# Editing an antibody Fv against a Burkholderia RNA-binding protein

This site asks a binder to accommodate charged and oily groups side by side. Its helices and loops present arginines, acidic residues and a cluster of leucine and alanine, and polar groups that give up water on binding need partners in return.

The target is an RNA-binding protein from an unclassified Burkholderia, possibly a single domain of it: MLLLQPVEDTVSDEDIQGFLSRYGFPPFVSIERMAGAGIRPAVLLGFHDLQPEALRTLQARIHHVFWNGHTIDAITVQHAWLSDYRDALS

The starting antibody Fv is: VH: EVQLQQSGVELVRAGSSVKMSCKASGYTYTNSHMNWVKQRPGQGLEWIGYNYVGTGTPTYNEKFKGKTTLTVDKSSNTAYMQLRSLTSEDSAVYFCARLIIKGPGSLEEYWGQGTTLTVSS VL: DIQMTQIPSSLSASLGDRVSISCRASQDIVDVLNWYQQKPDGTIKLLIYFAKNLRSGVPSRFSGSGSGTDYSLTISNLEQEDIATYFCQQFRGNPDTFGGGTKLEIK

Modelled complex:
């Protein structure tokens, strides 16, 4: 799974897909928007049949890229880390 | 094989507008980008912008944002570039290039033959 | 903007030679770089994508290398058909930017 932040809630799913595809990402199959109170908005993206090594290569291409008015943090996440992250937002 | 056929030579007067086309044949990819590139003699290549073909959403080089309008007609598989308020600085060969994502980290890219624009005073 | 410095601007070599063309980016582009060939008739084709990946159908005598800010295109065993102008393009940052080009001639 891939976490992107900041991604404003006004940025459409299609805009995110267009951005990512240019760098070699396949289409994401799931998106979860994380707009916690007082915290930078984020999106969590899921991909079908994407090997972890391939995801890390693709993540490196976009990490710290300036897009849509922001420098993007791109983070590969594991299931266990994601659970802790969601708890911290609650 | 994807092929890009660009519209023919354009001879236009300064101050007018022109709209050129780039038609893709062979098949249609919506998860793709149609780029436009300017080439002047002695100036090399300049990127103008692209449309994401799935939505038609344009992204511009800021230098060209007031000069150009980039659109896509998915039903005809044709991209268009309109240049406005033409000057001699707009005289160039303009290329379209279609970027297609073939798989994770893998791409293919096809180039049109170029359209020559000459702006007369 | 990310500036691309391409050297040399022109190159004269013999058939069978090995030549290299350099592109340097003003900041890290993380392999988000393509190499193109423009034939004398003006036609452009992709040779190498994401710095190192050979496009299907391009001869294996073409190769790409480098990382970070420094990238190279190498042509081994030069053939007559390799007479062209070669460009790099970065597309990590907006705007995309091209190197100034390298005109290759056979002497």
């Amino acid at each position: 799974m891939l976490l992107l932040q900041p991604v404003e809630d006004t940025v459409s799913d299609e805009d995110i897909q267009g951005f990512l595809s240019r760098y070699g990402f396949p289409p994401f199959v799931s998106i979860e928007r994380m707009a916690g109170a007082g915290i930078r908005p984020a999106v969590l993206l899921g991909f079908h049949d994407l090997q972890p090594e391939a995801l890390r290569t693709l993540q490196a291409r976009i990490h710290h890229v300036f897009w849509n008015g922001h420098t993007i943090d791109a983070i590969t996440v594991q299931h266990a880390w994601l659970s802790d992250y969601r708890d911290a937002l609650s | 094989e994807v092929q890009l056929q660009q519209s023919g030579v354009e001879l236009v007067r300064a101050g007018s507008s022109v709209k050129m086309s780039c038609k893709a044949s062979g098949y249609t990819y919506t998860n793709s980008h149609m780029n436009w590139v300017k080439q002047r003699p002695g100036q090399g290549l300049e990127w103008i912008g692209y449309n994401y073909v799935g939505t038609g959403t344009p992204t511009y080089n800021e230098k060209f944002k007031g000069k150009t309008t980039l659109t896509v007609d998915k039903s005809s598989n044709t991209a268009y570039m309109q240049l406005r308020s033409l000057t001699s600085e707009d005289s160039a060969v303009y290329f379209c290039a279609r970027l297609i994502i073939k798989g994770p980290g893998s791409l293919e890219e096809y180039w049109g033959q170029g359209t020559t624009l000459t702006v007369s005073s | 903007d990310i500036q691309m410095t391409q050297i040399p601007s022109s190159l004269s070599a013999s058939l069978g030679d090995r030549v290299s063309i350099s592109c340097r980016a003003s900041q890290d582009i993380v392999d988000v770089l393509n190499w193109y060939q423009q034939k004398p008739d003006g036609t452009i084709k992709l040779l190498i994508y994401f710095a190192k990946n050979l496009r299907s159908g391009v001869p294996s005598r073409f190769s790409g290398s480098g990382s970070g800010t420094d990238y190279s295109l190498t042509i081994s065993n030069l053939e007559q058909e390799d007479i062209a102008t070669y460009f790099c393009q970065q597309f990590r940052g907006n705007p995309d930017t091209f190197g100034g080009g390298t005109k290759l001639e056979i002497k």

All structures and effects reported here come from computational prediction, not measurement. Each trial is compared with the reference, the best design up to that point. Numbering is sequential along each chain. Binder residues are marked heavy-chain or light-chain; all others belong to the target.

## Heavy-chain H33D/P104F/G105D

Heavy-chain His33 initially hydrogen-bonds to the target's Gly18 backbone and rests against Ser21 and Arg22. Heavy-chain Pro104 touches Leu50, and heavy-chain Gly105 shares a backbone hydrogen bond with Gly24. Next to the reference, the H33D/P104F/G105D variant is predicted to bind better, and all three edits are carried forward.

Heavy-chain Asp33 forms a salt bridge with Arg22, heavy-chain Asp105 forms one with Arg61, and heavy-chain Phe104 covers Leu50, Ala54 and Leu58. Charge pairing and wider hydrophobic burial are both plausible causes, but their shares cannot be separated.

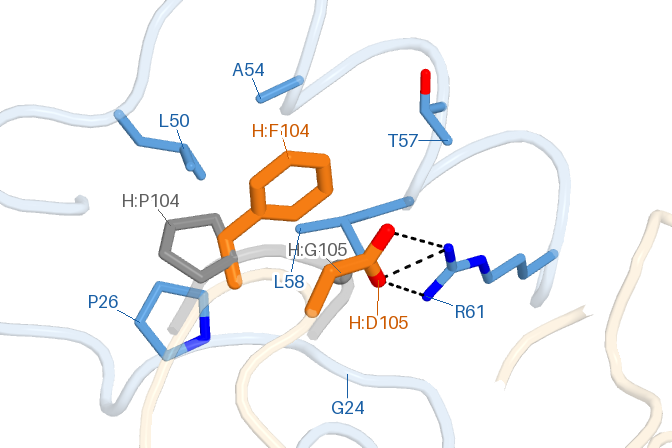
Heavy-chain P104F/G105D near the target's Leu50, Ala54, Leu58 and Arg61, with old side chains gray, new ones orange and target residues blue. These views use one predicted model apiece and draw its polar contacts as dashes; the text follows the consensus of the predictions, so the two can differ.

## Heavy-chain I101P

Heavy-chain Ile101, in CDR-H3, lies against the target's Ser21 and Gly24. Predicted binding improves after I101P, which joins the reference.

The proline keeps only the Ser21 contact, while light-chain Phe91 settles against Arg22 and light-chain Arg92 against Arg61. Because proline restricts the backbone, it may help by holding the loop in a suitable shape.

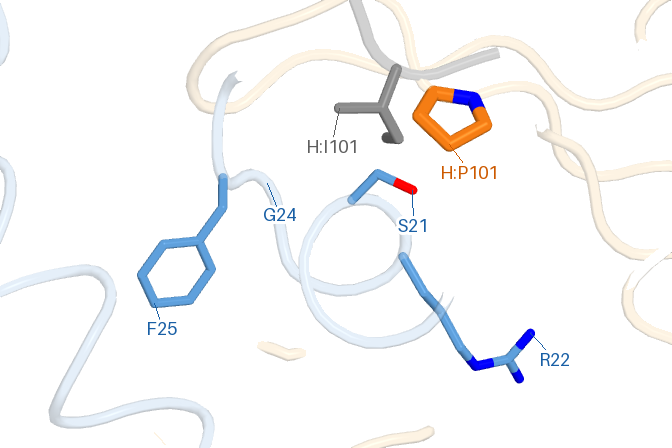
Heavy-chain I101P beside the target's Ser21, Arg22 and Gly24.

## Heavy-chain P101L/F104M and light-chain V30G

Heavy-chain Pro101 touches Ser21, heavy-chain Phe104 covers the target's leucine patch, and light-chain Val30 contacts Ala60 and Arg61. The combination of P101L/F104M and V30G is predicted to be strongly unfavorable for binding and is discarded.

The new leucine reaches Ser21 and Arg22, the methionine trades Leu50 for Thr57, and the glycine only grazes Arg61. Heavy-chain Asp105 loses its salt bridge, and its backbone bond to Gly24 passes to the methionine. A rearranged CDR-H3 and thinner packing around Arg61 could both contribute.

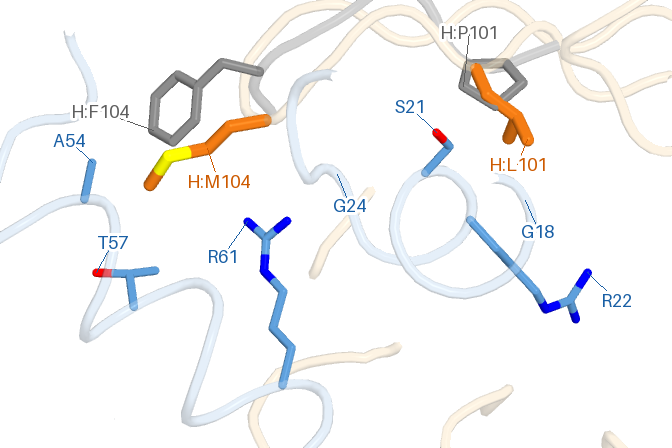
Heavy-chain P101L/F104M with the target's Ser21, Arg22, Gly24, Ala54 and Thr57.

## Heavy-chain G54Y

Heavy-chain Gly54, in CDR-H2, makes only glancing contact with the target's Glu14. Relative to the reference, G54Y makes the predicted interaction neither stronger nor weaker, and it is not kept.

The tyrosine does lie against Glu14, but covering a charged residue at the rim probably offers little hydrophobic benefit.

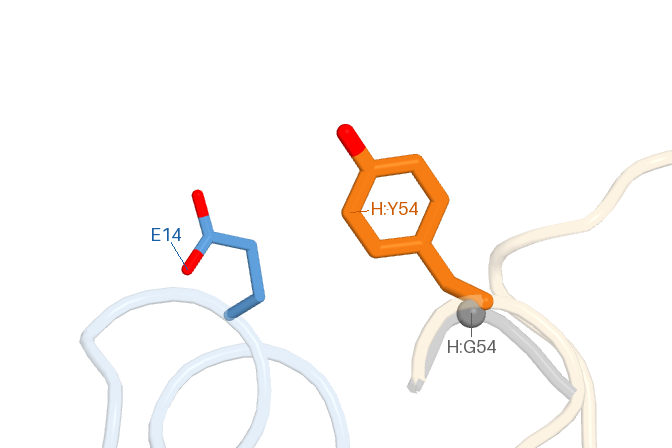
Heavy-chain G54Y next to the target's Glu14.

## Heavy-chain Y50N/Y52N/D105W

Heavy-chain Tyr50 rests on Arg22 and heavy-chain Tyr52 on Glu14 and Gly18, while heavy-chain Asp105 bonds to Gly24 and Arg61. The Y50N/Y52N/D105W variant is predicted to bind far worse than the reference, which stands.

The asparagines scarcely reach the target. The tryptophan contacts Ala54 and Leu58 without the aspartate's polar bonds, and heavy-chain Phe104 loses Leu58. The new ring seems to compete for surface already covered, although the missing tyrosines may matter as much.

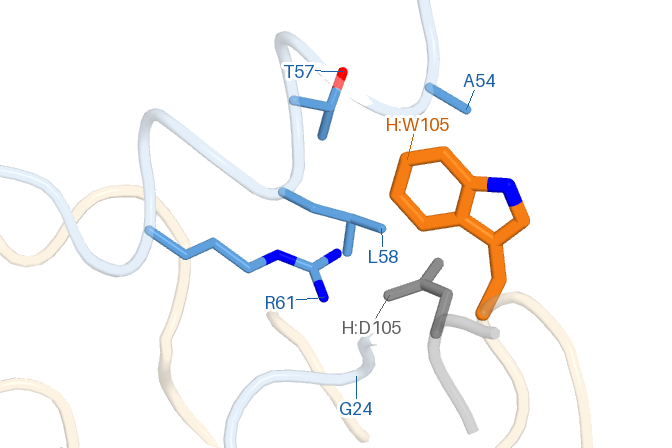
Heavy-chain D105W among the target's Gly24, Ala54, Leu58 and Arg61.

## Heavy-chain V53I

Heavy-chain Val53 sits in CDR-H2 without a stable target contact. Predicted binding remains comparable after V53I, so valine stays.

Isoleucine also fails to engage the target, and its extra carbon presumably has nothing there to bury.

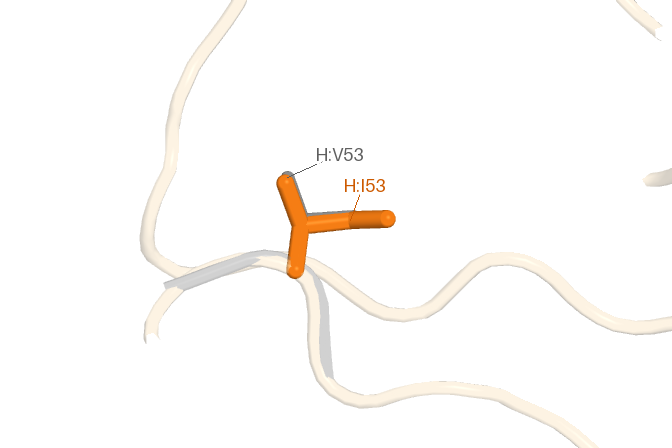
Heavy-chain V53I, with no target residue close enough to be drawn.

## Heavy-chain K102L

Heavy-chain Lys102 belongs to CDR-H3 and has no lasting contact with the target. K102L is predicted to be neutral for binding and is not adopted.

The leucine finds no partner either, and light-chain contacts shift only a little. This position appears too far from the target for its charge to matter much.

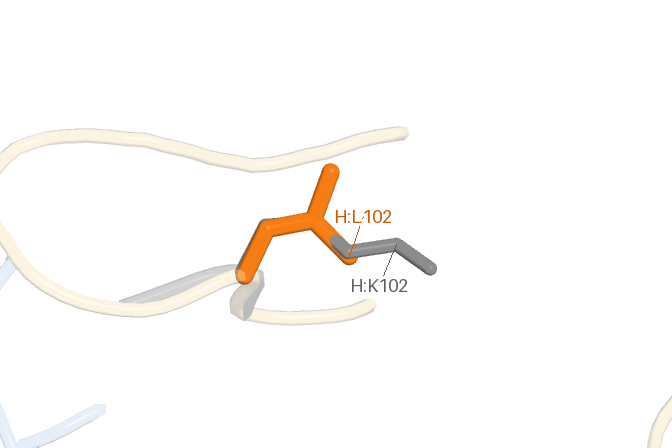
Heavy-chain K102L, with no target residue within drawing range.

## Heavy-chain N35G/Y52A and light-chain V30T

Heavy-chain Asn35 brushes Arg22, heavy-chain Tyr52 covers Glu14 and Gly18, and light-chain Val30 meets Ala60 and Arg61. Together, N35G/Y52A and V30T make the predicted interaction much weaker, and the reference is unchanged.

The glycine and alanine make no stable target contact, and the threonine retains only Ala60. Light-chain Arg92 also stops packing against Arg61. Lost coverage at both ends of the site is the likely cost, though no edit can be singled out.

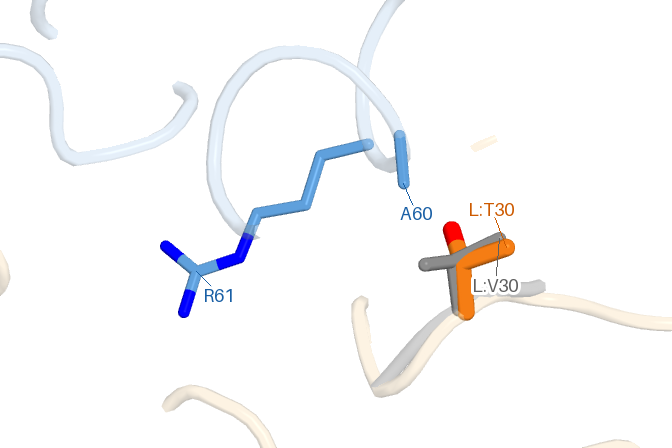
Light-chain V30T beside the target's Ala60 and Arg61.

## Light-chain D96N

Light-chain Asp96, in CDR-L3, forms a salt bridge with the target's Arg22, as heavy-chain Asp33 does. The D96N variant is predicted to bind better and becomes the reference.

The asparagine has no stable target contact. Instead, heavy-chain Tyr50 hydrogen-bonds to Arg22, the light-chain Val30 backbone bonds to Arg61, and light-chain Arg92 packs against Tyr23. With heavy-chain Asp33 already balancing Arg22, another carboxylate may cost more to remove from water than it returns.

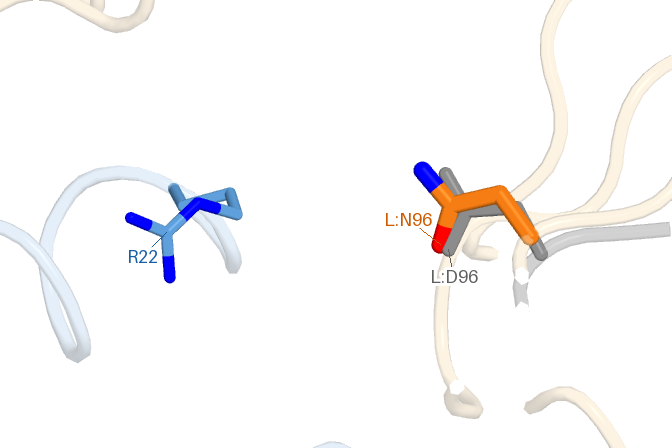
Light-chain D96N near the target's Arg22.

## Heavy-chain D33Y/Y52W/T57I

Heavy-chain Asp33 pairs with Arg22. Heavy-chain Tyr52 covers Glu14, Asp15 and Gly18 and bonds to the Glu14 backbone, while heavy-chain Thr57 hydrogen-bonds to Asp15. Predicted binding remains comparable after D33Y/Y52W/T57I, and the edits are not retained.

The new tyrosine rests on Arg22 and bonds to the Gly18 and Phe19 backbone. The tryptophan bonds to Asp15 and covers Gly18, whereas the isoleucine loses contact. These gains and losses apparently balance, so a salt bridge to Arg22 seems replaceable.

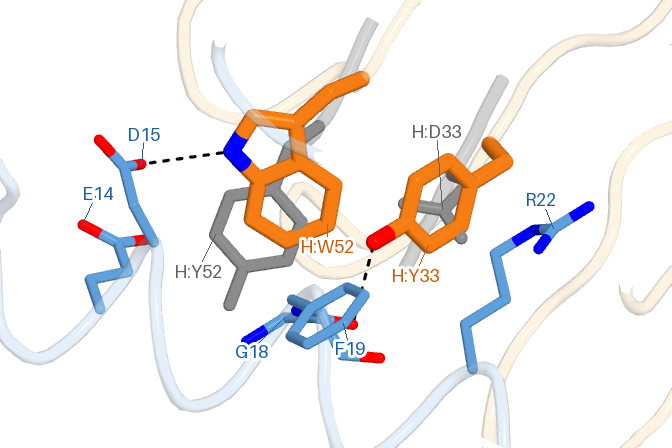
Heavy-chain D33Y/Y52W with the target's Glu14, Asp15, Gly18, Phe19 and Arg22.

## Light-chain V32T

Light-chain Val32, in CDR-L1, sits against the target's Tyr23 and Arg61. V32T is predicted to be unfavorable for binding, so valine remains.

Threonine touches the same residues, but light-chain Val30 loses its backbone bond to Arg61 and light-chain Arg92 loses its packing against Tyr23 and Arg61. Since the two side chains have similar shapes, the penalty probably comes from placing a hydroxyl where a methyl suits the surroundings.

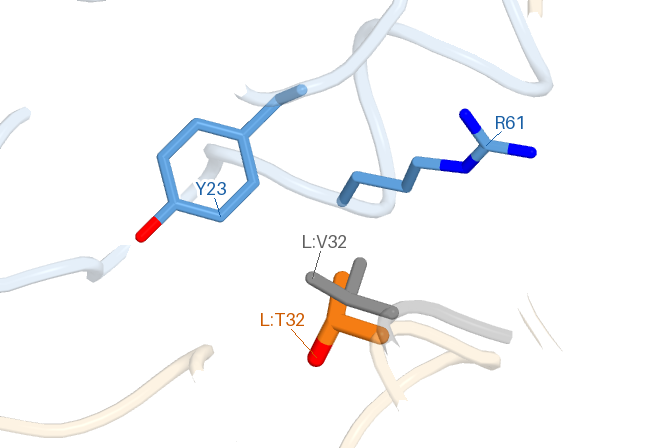
Light-chain V32T beside the target's Tyr23 and Arg61.

## Heavy-chain D33Q and light-chain F50Q/F91Q

Heavy-chain Asp33 pairs with Arg22, light-chain Phe50 lies over Tyr23, Gly24 and Arg61, and light-chain Phe91 skims Arg22 and Tyr23. Combining D33Q with F50Q/F91Q makes the predicted interaction far weaker, and the variant is dropped.

The modelled complex is too uncertain for contacts to be assigned. Replacing a charge and two rings with flexible amides plausibly removes too much support at once.

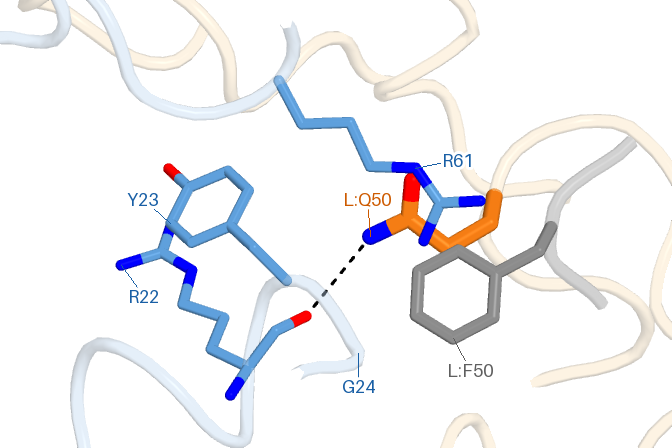
Light-chain F50Q with the target's Arg22, Tyr23, Gly24 and Arg61.

## Heavy-chain F104V/D105N and light-chain V30I

Heavy-chain Phe104 covers Leu50, Ala54 and Leu58, heavy-chain Asp105 bonds to Gly24 and Arg61, and light-chain Val30 contacts Ala60 and Arg61. With F104V/D105N and V30I, the variant is predicted to bind about as well as the reference, which is retained.

The new valine contacts Pro26 and Leu50. The asparagine keeps the Gly24 backbone bond and hydrogen-bonds to Arg61, and the isoleucine preserves the contacts of the residue it replaces. In this combination, a smaller hydrophobic group and a neutral hydrogen-bond acceptor appear sufficient.

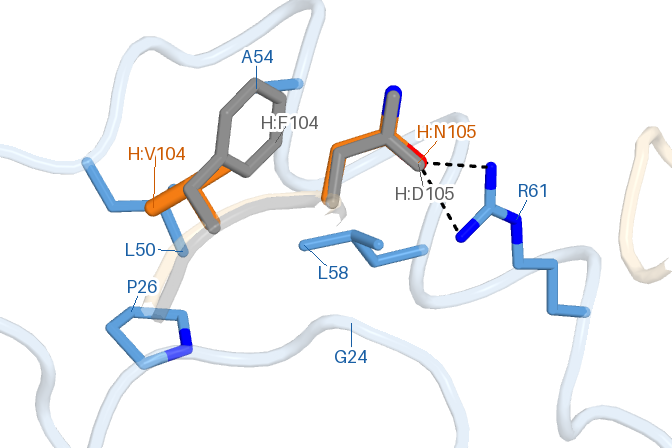
Heavy-chain F104V/D105N near the target's Gly24, Pro26, Leu50, Leu58 and Arg61.

## Heavy-chain D33H/F104G/D105G

Heavy-chain Asp33 and Asp105 pair with the target's Arg22 and Arg61, respectively, and heavy-chain Phe104 covers the leucine patch. Predicted binding deteriorates sharply after D33H/F104G/D105G, and the reference stands.

No reliable binding arrangement emerges. The edits remove the salt bridges and the hydrophobic cover together, and consecutive glycines may also loosen CDR-H3.

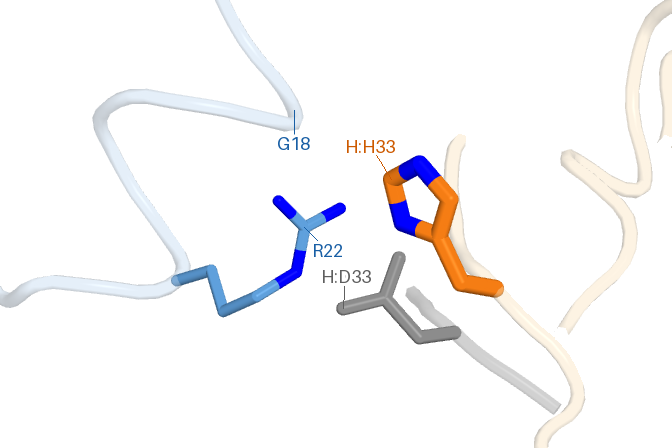
Heavy-chain D33H, laid onto the earlier design's pose, near the target's Gly18 and Arg22.

## Light-chain F50Y

Light-chain Phe50, in CDR-L2, contacts the target's Tyr23, Gly24 and Arg61. F50Y is predicted to be neutral for binding and is not carried forward.

Tyrosine preserves this packing and adds hydrogen bonds to the Arg22 and Gly24 backbone. These may merely repay the hydroxyl's lost bonds to water.

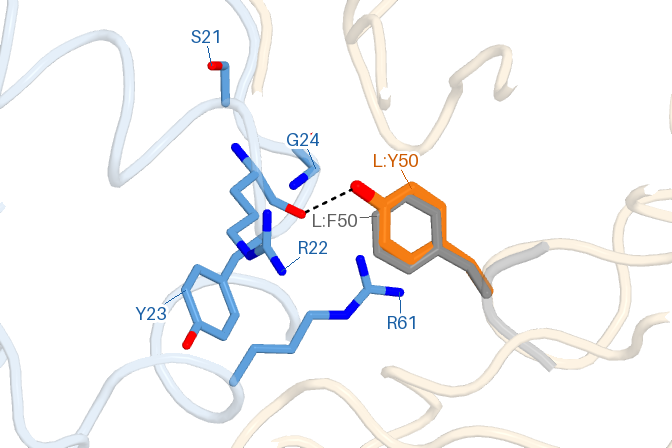
Light-chain F50Y with the target's Arg22, Tyr23, Gly24 and Arg61.

## Heavy-chain D33W/Y50D and light-chain R92Y

Heavy-chain Asp33 and Tyr50 both engage Arg22. Light-chain Arg92 packs against Tyr23, Arg61 and Val65 and hydrogen-bonds to Tyr23 and to the backbone of Ala60, Arg61 and His63. D33W/Y50D with R92Y makes the predicted interaction much weaker and is set aside.

The variant cannot be placed on the target with confidence. Tyrosine is unlikely to reproduce arginine's fan of hydrogen-bond donors, but the changes around Arg22 could be equally responsible.

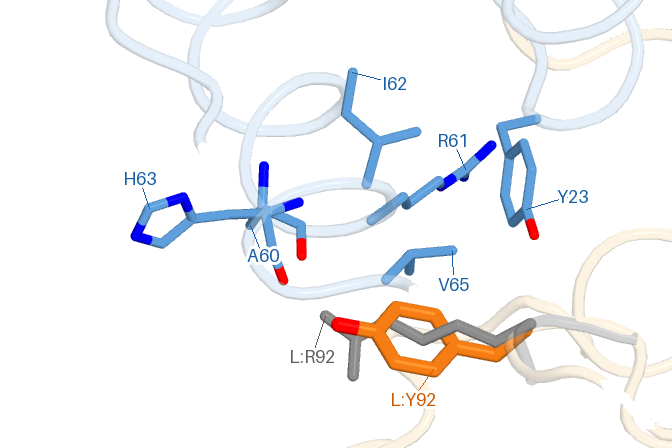
Light-chain R92Y, laid onto the earlier design's pose, near the target's Tyr23, Ala60, Arg61, His63 and Val65.

## Heavy-chain N31D/T55Q/F104G

Heavy-chain Asn31 hydrogen-bonds to Ser21, heavy-chain Thr55 touches Glu14 and bonds to Asp15, and heavy-chain Phe104 covers the leucine patch. The N31D/T55Q/F104G variant is predicted to bind far worse than the reference and is not kept.

The aspartate loses contact, the glutamine retains only Glu14, and the glycine hardly meets the target. Heavy-chain Asp105 also loses its backbone bond to Gly24. Both an uncovered hydrophobic patch and the missing hydrogen bonds probably contribute.

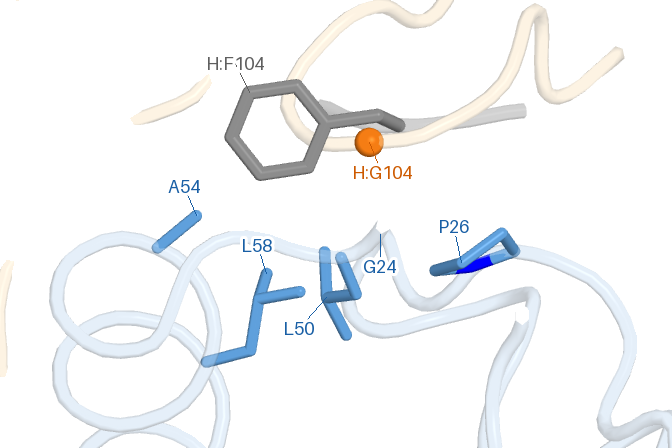
Heavy-chain F104G beside the target's Gly24, Pro26, Leu50, Ala54 and Leu58.

## Heavy-chain H33D/I101P/P104F/G105D and light-chain D96N

The best design overall carries these five edits. Its modelled interface is confident, and it is predicted to bind far better than the starting Fv.

Its sequence is: VH: EVQLQQSGVELVRAGSSVKMSCKASGYTYTNSDMNWVKQRPGQGLEWIGYNYVGTGTPTYNEKFKGKTTLTVDKSSNTAYMQLRSLTSEDSAVYFCARLIPKGFDSLEEYWGQGTTLTVSS VL: DIQMTQIPSSLSASLGDRVSISCRASQDIVDVLNWYQQKPDGTIKLLIYFAKNLRSGVPSRFSGSGSGTDYSLTISNLEQEDIATYFCQQFRGNPNTFGGGTKLEIK

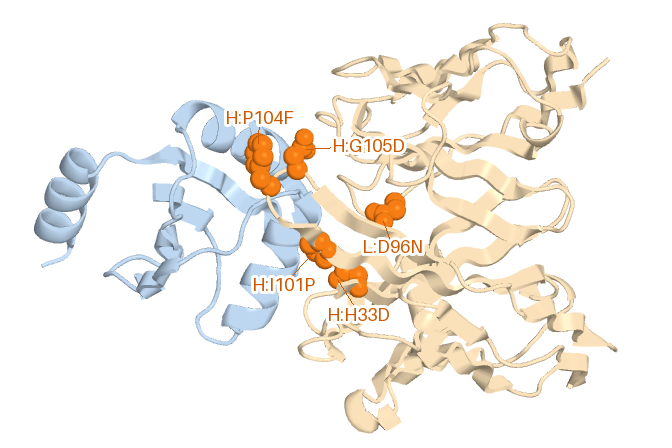
The whole final complex, with the target pale blue, the binder pale orange and side chains that differ from the start as orange spheres.

## What this target wants from a binder

The predictions favor hydrophobic cover near the target's Leu50, Ala54 and Leu58, supplied by heavy-chain Phe104, with valine tolerated in one combination. Beside it, they favor proline at heavy-chain 101 and a partner for Arg61, aspartate or possibly asparagine, at heavy-chain 105. Arg22 is well served by heavy-chain Asp33 and Tyr50, with neutral asparagine preferred to another acid at light-chain 96.

Around Tyr23 and Arg61, the favored designs have small hydrophobic side chains at light-chain 30 and 32, an aromatic ring at light-chain 50, and light-chain Arg92 bonding to the target's backbone. At the other end, a large aromatic at heavy-chain 52 covers Gly18, while heavy-chain Asn31, Thr55 and Thr57 supply hydrogen bonds to Ser21 and Asp15.

The clearest thing to avoid is threonine at light-chain 32. Glycine at heavy-chain 104 and small residues at heavy-chain 52 also accompany large predicted losses, though always alongside other edits. The substitutions tried at heavy-chain 53, 54 and 102 bring no predicted gain.